# Mutations in a minibinder against a Babesia DNAJ homolog

The target is the putative DNAJ homolog subfamily C member 24 from Babesia.

Target sequence, possibly a single domain of the protein: MDPSVLRDLVKAATVLKLNNKPSIDRQDVRRSYRQAVKEVHPDKSGGSADAFNEVKWAYVILERYFDHVHDSANAGRPQGHAFHQPLNRDDLLFSEGDGAYFHQCRCGDLVEIATVVIALGITSYTCETCSLVYTLKHD

Starting sequence of the 64-residue minibinder: SMSFKAKVRKIVKELSEKLPGKSREEIEKEIEKALKKNFPKDSEEDLKTIFNIVLKQVLKKLAQ

Structure prediction before any mutation:
């Protein structure tokens, strides 16, 4: 998964208050979107056009992710594992404050694995410095 | 409060500016001091992991 796409997914899930769920499906996203719209609607006394647009942006980002997951499954495209290194979650350093696990890449730089992207079902993570790909094992 | 990644980045930056020309032993001692200051409640196992992370990043920056 491209790191810039992962950063957008983390931000979008945070906007929709999905960042504490152990698993996130499309129904979770849609339910949270409907609730968030009620809270930030510009017609409300405390509403904001900027907050409303941010909620809409977050919904589009997450729906697009689930559309890509669906399309990839239907296309039957094989995933290459040429440079994948396995990761066990139990061997990672967890930061509750960051909501993320950390792995030190073979190149020395940190790979951040947010709990929210795990909840979205993403298992492949790329080091931004050396491009080595890691695969997080499921329990 | 400061996140784990921010603490590591701060320690690596500070030590990389302070330690050019120092021996490996001096570098390791300074890292241990910084970790005790910044992670005072972390377990010995976690501190060992954090030490290896910081050491690798400091040595990489000093080699530039």
């Amino acid at each position: 998964m491209d790191p810039s796409v992962l950063r957008d997914l983390v931000k979008a899930a945070t906007v929709l208050k999905l960042n504490n769920k152990p698993s996130i499906d499309r129904q979770d996203v849609r339910r949270s979107y409907r609730q968030a719209v009620k809270e930030v609607h510009p017609d409300k006394s405390g509403g904001s056009a900027d907050a409303f647009n941010e909620v809409k942006w977050a919904y589009v980002i997450l729906e697009r992710y689930f559309d890509h997951v669906h399309d990839s499954a239907n296309a039957g495209r094989p995933q290459g594992h040429a440079f994948h290194q396995p990761l066990n979650r139990d061997d990672l350093l967890f930061s509750e404050g960051d909501g993320a696990y950390f792995h030190q890449c073979r190149c020395g730089d940190l790979v951040e694995i947010a709990t929210v992207v795990i909840a979205l079902g993403i298992t492949s993570y790329t080091c931004e410095t050396c491009s080595l790909v890691y695969t997080l094992k499921h329990d | 409060s400061m996140s784990f990644k921010a603490k590591v980045r701060k320690i690596v930056k500070e030590l990389s500016e302070k330690l050019p020309g120092k021996s490996r032993e001096e570098i390791e001692k300074e890292i241990e001091k910084a970790l005790k200051k910044n992670f005072p409640k972390d377990s010995e196992e976690d501190l060992k992991t954090i030490f290896n992370i910081v050491l690798k990043q400091v040595l990489k920056k000093l080699a530039q």

All structures and changes in binding described here are computed by a model, not measured.

1. The first step is F4L, in helix 1 of the binder. The starting design cannot be placed reliably on the target, so F4 has no contacts to assign. The mutant comes out ahead in the prediction and becomes the baseline, the design on which further mutations are made. L4 rests against target L93 and F102 and makes a backbone hydrogen bond to target D98. Leucine probably fits this hydrophobic patch better than the larger, rigid phenyl ring.

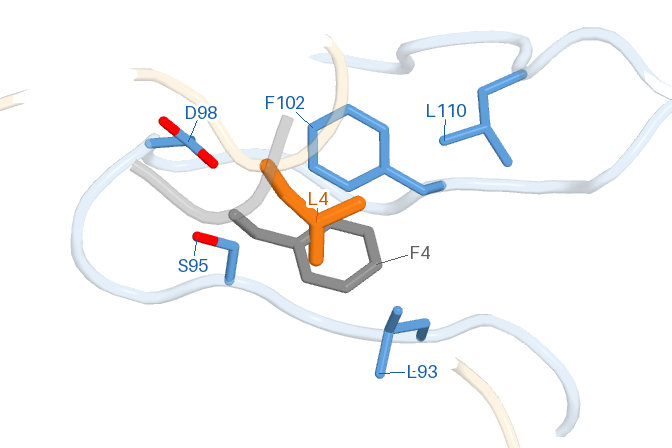
F4L beside target L93, D98 and F102, with the old side chain in gray, the new one in orange and target residues in blue. The close-ups each come from a single predicted structure, whose polar contacts are dashed; a bond that most other predictions lack is treated as absent in the text.

2. I50L exchanges one isomer for another in helix 3, where I50 lies against target L93. Predicted binding is essentially unchanged, and the baseline keeps isoleucine. L50 meets the same target leucine, which suggests that this contact is tolerant of where the side chain branches.

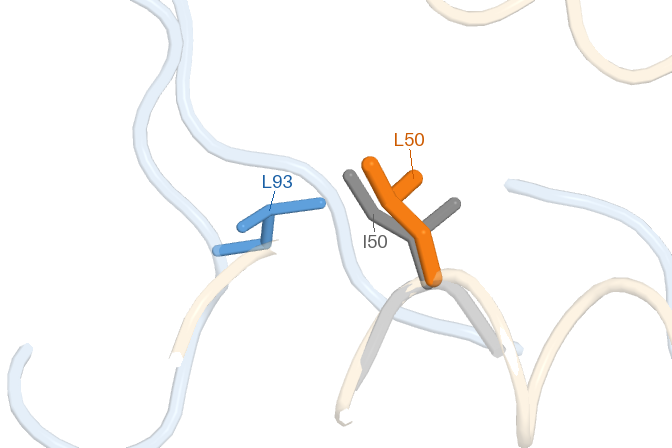
I50L next to target L93.

3. K56V replaces a helix 3 lysine that lightly brushes target Q104, C105 and R106. The predicted effect is negative, and the mutation is dropped. V56 retains only a faint contact with target Q104. Elsewhere, binder K5 gains contact with target F102 and a salt bridge to target E128, while binder R9 pairs with target D109. These gains do not compensate, perhaps because valine lacks the reach and polar tip of lysine.

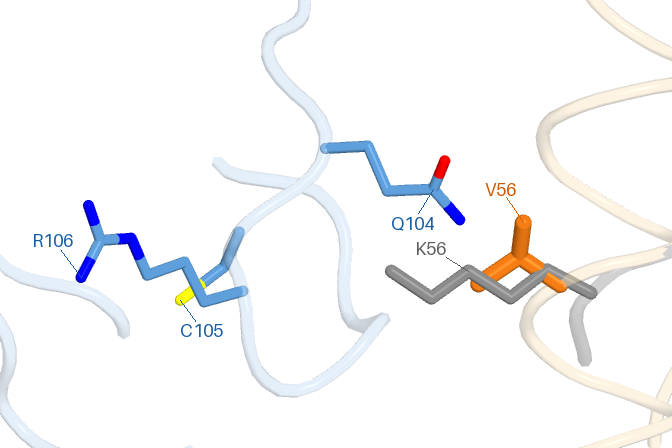
K56V with target Q104, C105 and R106.

4. I53N puts a small amide in helix 3, where I53 sits against target Q104 and L110 and has a backbone hydrogen bond to that glutamine. By the model, the mutant is less likely to bind, so I53 stays. No dependable bound arrangement emerges. A plausible cause is that asparagine cannot supply the nonpolar surface that covers target L110.

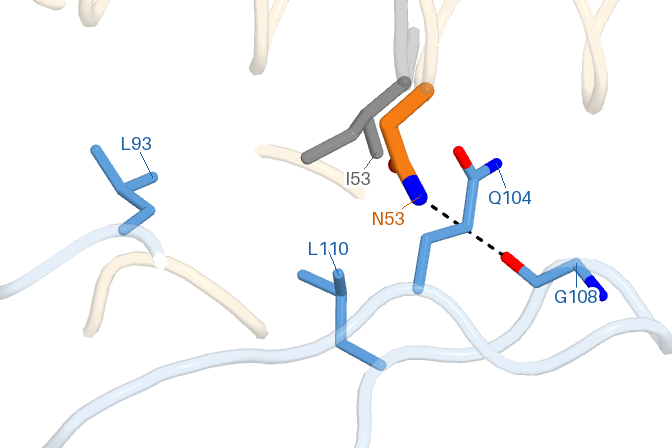
I53N among target L93, Q104, G108 and L110.

5. L4N changes the helix 1 leucine that contacts target L93 and F102 and hydrogen-bonds through its backbone to target D98. The mutant falls far behind in the prediction and is discarded. The model no longer settles on a placement for the binder. Asparagine resembles leucine in outline, so polarity is the likely problem: an amide pressed against hydrocarbon gives up water without finding new hydrogen-bond partners.

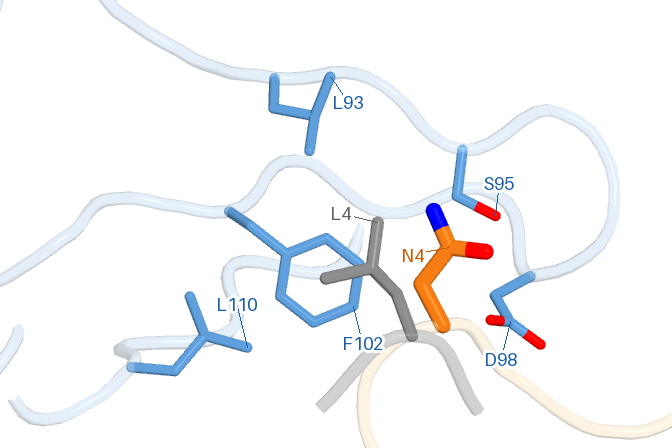
L4N with target L93, D98 and F102.

6. K60L lies toward the end of helix 3, where K60 donates a hydrogen bond to the backbone of target C107. The mutation is predicted to strengthen binding, and the baseline becomes F4L+K60L. L60 only grazes target C107 and G108, but binder K56 now settles against target Q104. The lost hydrogen bond may have been worth little in competition with water, and the benefit may come partly from a better seating of the helix.

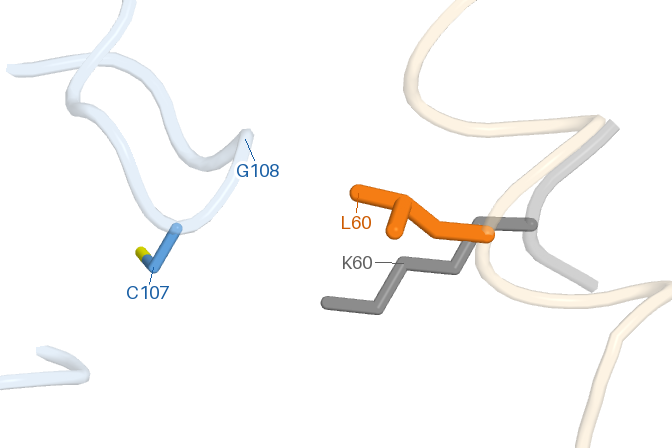
K60L beside target C107 and G108.

7. R9Q removes a positive charge from helix 1, at a residue with no consistent target contact in this baseline. The predicted effect is neutral, and R9 is retained. Q9 just reaches target D109, and binder K5 forms a salt bridge with that aspartate. With no stable interaction to lose, the arginine appears dispensable here.

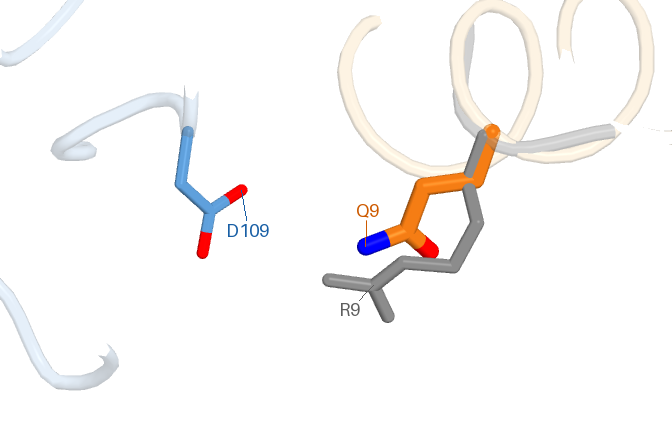
R9Q near target D109.

8. K56F places an aromatic ring in helix 3, where K56 now lies against target Q104 and G108. The mutant comes out behind in the prediction and is not kept. F56 holds the contact with target G108 but loses Q104, although binder K5 and R9 gain salt bridges to target E128 and D109, respectively. Taken with K56V, this suggests that a long, flexible side chain with a polar end suits the site better than a purely hydrophobic one.

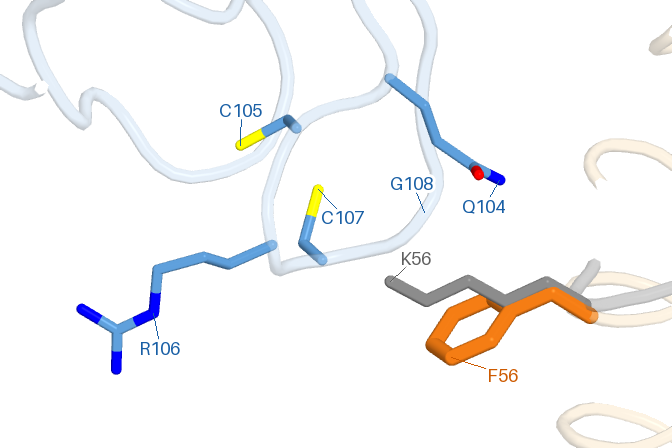
K56F alongside the target segment from Q104 to G108.

9. K5Y alters a helix 1 lysine that leans on target L110 and hydrogen-bonds to its backbone. The predicted effect is strongly negative, and K5 remains. The mutant has no reliably modelled position on the target. Tyrosine presumably cannot reproduce the hydrogen bond from the same geometry, and it also removes a positive charge close to the acidic target residues D109 and E128.

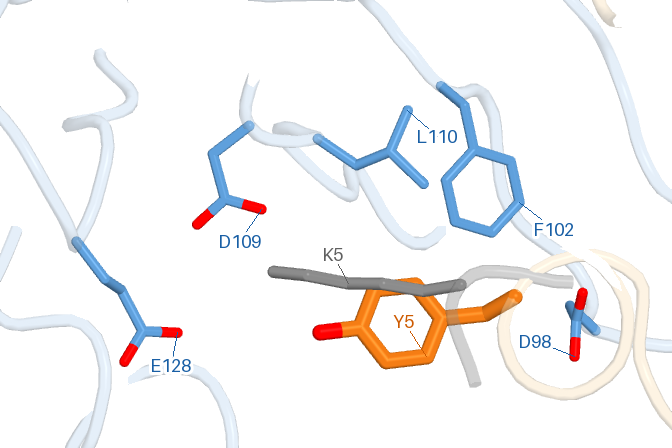
K5Y among target F102, D109, L110 and E128.

10. L60V shortens the helix 3 residue that skims target C107 and G108. This is predicted to weaken binding, so the baseline keeps leucine. V60 makes no lasting contact with the target, and binder I50 loses its contact with target L93. Valine is probably too short to reach the target, and its branching next to the backbone is also less favorable in a helix.

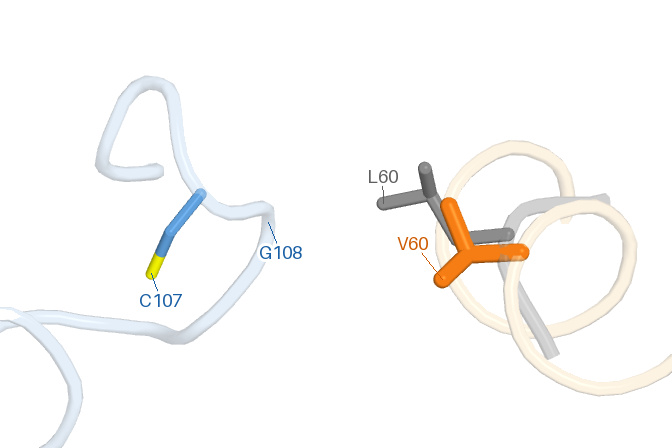
L60V with target C107 and G108.

11. L4I moves a methyl branch in the helix 1 residue that contacts target L93, F102 and D98. By the model, the mutant is much less likely to bind, and it is set aside. I4 keeps all three partners, including the backbone hydrogen bond, so its own contacts do not explain the result. However, binder I50 separates from target L93, and binder K56 from target Q104. The altered shape may shift the binder enough to loosen helix 3.

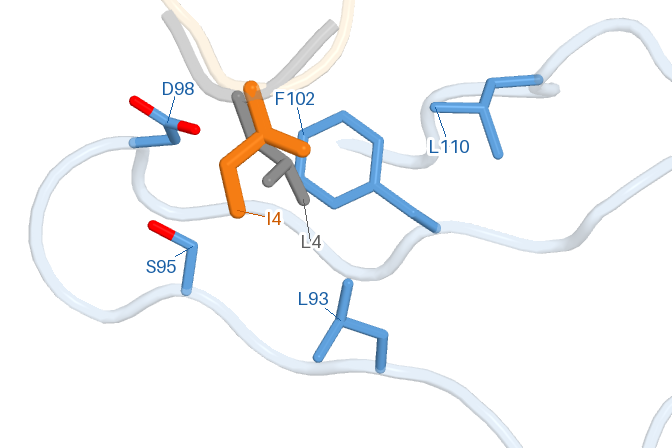
L4I beside target L93, D98 and F102.

12. S3K lengthens a binder loop residue just before helix 1, where serine makes a marginal contact with target D98. The predicted effect is negative, and S3 is kept. K3 lies more fully against the aspartate, but no salt bridge appears. The contacts offer no clear reason for the loss; placing a positive charge beside an acid is not sufficient for a gain.

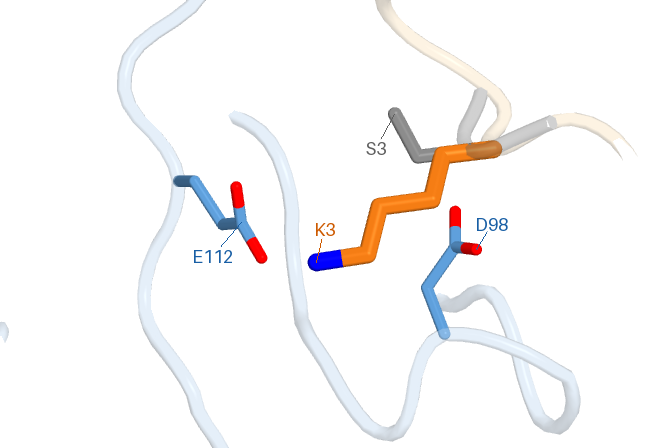
S3K with target D98 and E112.

13. Q57K introduces a charge in helix 3, where Q57 rests on target G108 and hydrogen-bonds to its backbone. The mutation is predicted to weaken binding greatly and is not carried forward. The binder's placement becomes uncertain. Because glycine has no side chain, this position faces the target's main chain directly, and a long, charged residue may be hard to accommodate there.

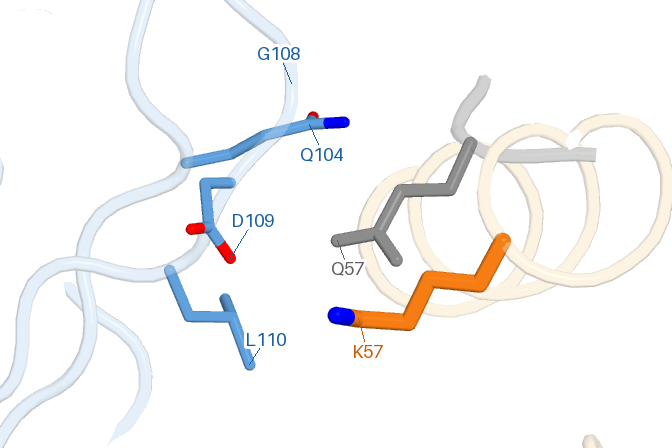
Q57K facing target Q104, G108, D109 and L110.

14. Q57A trims the same glutamine to a methyl group, removing the amide that bonds to the backbone of target G108. The mutant comes out far ahead in the prediction, making F4L+Q57A+K60L the baseline. A57 still sits against target G108. Binder K5 gains contact with target F102 and a salt bridge to target E128, and binder R9 pairs with target D109, while binder I50 leaves target L93. A small side chain probably lets the helix approach more closely, which would also account for the result with lysine. Alanine's strong preference for helices may contribute.

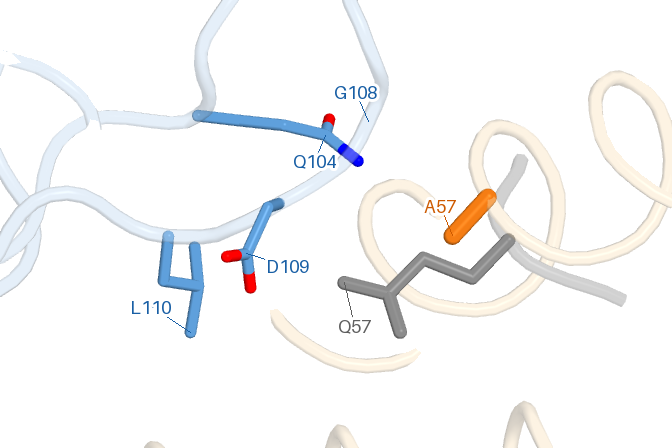
Q57A facing target Q104, G108, D109 and L110.

15. I53M gives an unbranched side chain to the helix 3 residue that covers target Q104 and L110. The mutant is about as likely to bind as the baseline, by the model, and I53 stays. M53 preserves both contacts and the backbone hydrogen bond to target Q104, and also reaches target L93. Either hydrophobic residue seems adequate, with the added contact perhaps offset by the cost of ordering a flexible methionine.

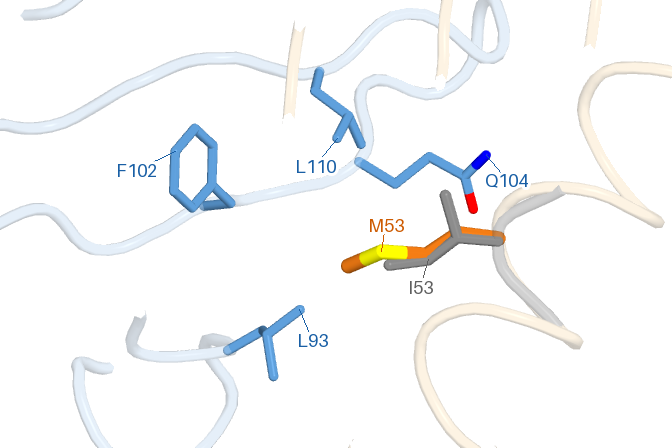
I53M among target L93, F102, Q104 and L110.

16. I53Q places an amide at the same position, replacing the isoleucine that meets target Q104 and L110. The predicted effect is large and negative, and the baseline is unchanged. The model finds no trustworthy arrangement of the complex. Glutamine is close to methionine in length, so this result and that of I53N point to a need for hydrophobic character more than for an exact size.

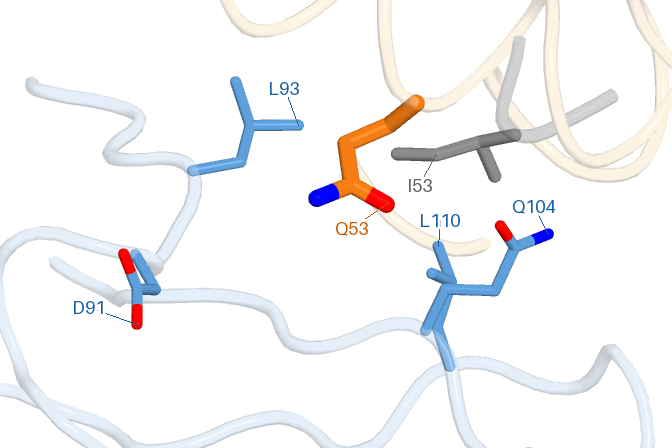
I53Q among target D91, L93, Q104 and L110.

17. R9K swaps one basic residue for another in helix 1, where R9 now forms salt bridges with target D109 and E128. The two designs come out level in the prediction, and arginine is retained. K9 makes only a glancing contact with target D109. Losing both bridges at no evident cost suggests that they add little, as is common for ion pairs exposed to water.

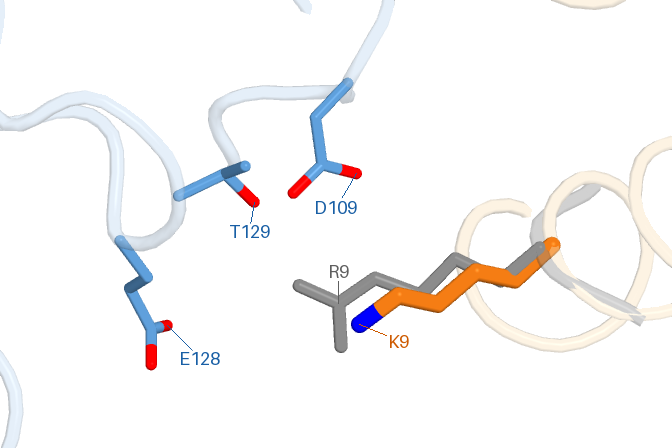
R9K near target D109, E128 and T129.

18. T49S removes a methyl group from a helix 3 residue that touches target L93. Predicted binding hardly changes, and the baseline keeps threonine. S49 maintains the same contact, so the methyl group appears to contribute little.

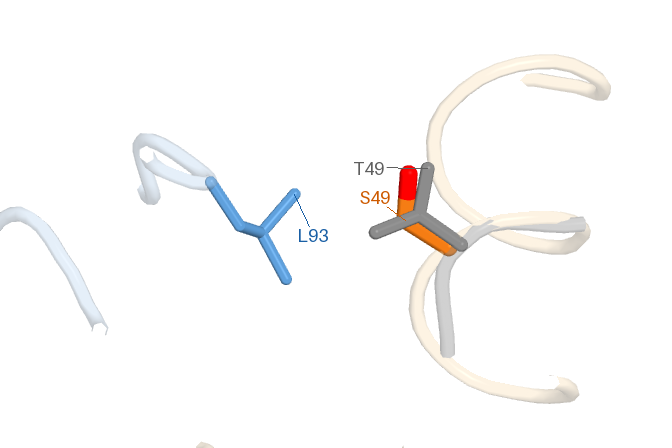
T49S next to target L93.

19. L4E puts an acid in place of the helix 1 leucine that lies against target L93 and F102 and bonds through its backbone to target D98. The mutant is far less likely to bind, by the model, and is rejected. It cannot be positioned on the target with any certainty. Burying a carboxylate against the hydrophobic patch is probably costly, and repulsion from target D98 may add to the penalty.

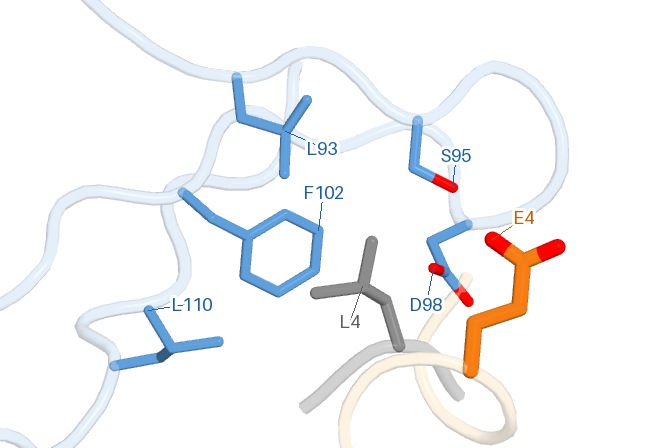
L4E, laid onto the baseline's pose, with target L93, D98 and F102.

The best design overall is F4L+Q57A+K60L. It comes out far ahead of the starting design in the prediction, and its interface is modelled with confidence.

Its sequence is: SMSLKAKVRKIVKELSEKLPGKSREEIEKEIEKALKKNFPKDSEEDLKTIFNIVLKAVLLKLAQ

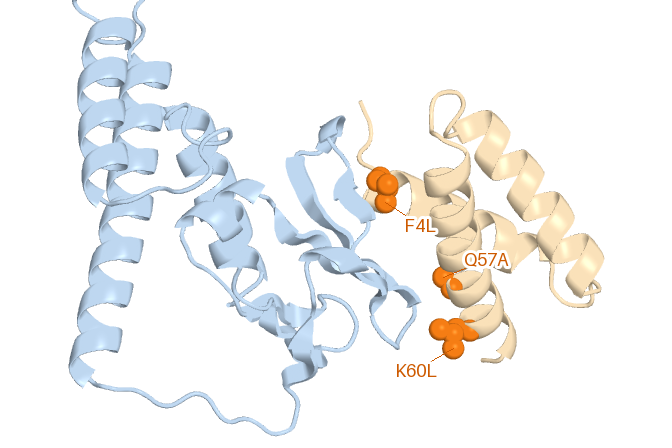
The whole final complex, with the target in pale blue, the binder in pale orange and the side chains of F4L+Q57A+K60L as orange spheres.

Against this target, the predictions favor a binder that uses helices 1 and 3 to cover the hydrophobic strand residues L93, F102 and L110 of the target. Binder position 4, against target L93 and F102, is especially selective: leucine is preferred to phenylalanine, and strongly preferred to isoleucine, asparagine and glutamate. Position 53, over target Q104 and L110, calls for a hydrophobic side chain, with isoleucine and methionine serving about equally. Binder V8 also contacts target L110, but its preferences are untested. Lysine is much preferred to tyrosine at position 5, where it combines nonpolar contact, a hydrogen bond to the backbone of target L110 and a salt bridge to target E128.

Along the target segment from Q104 to G108, the model favors lysine at binder position 56, a small alanine at 57 opposite the glycine, and a leucine at 60 that is long enough to reach target C107. Binder positions 9, 49 and 50 tolerate the substitutions tried. The predictions argue against polar residues at 4 and 53, a long side chain at 57, valine or phenylalanine at 56, valine at 60 and lysine at 3. They appear to reward close, well-shaped nonpolar contact more consistently than additional polar bonds, since two of the retained mutations give up a hydrogen bond to the target's backbone.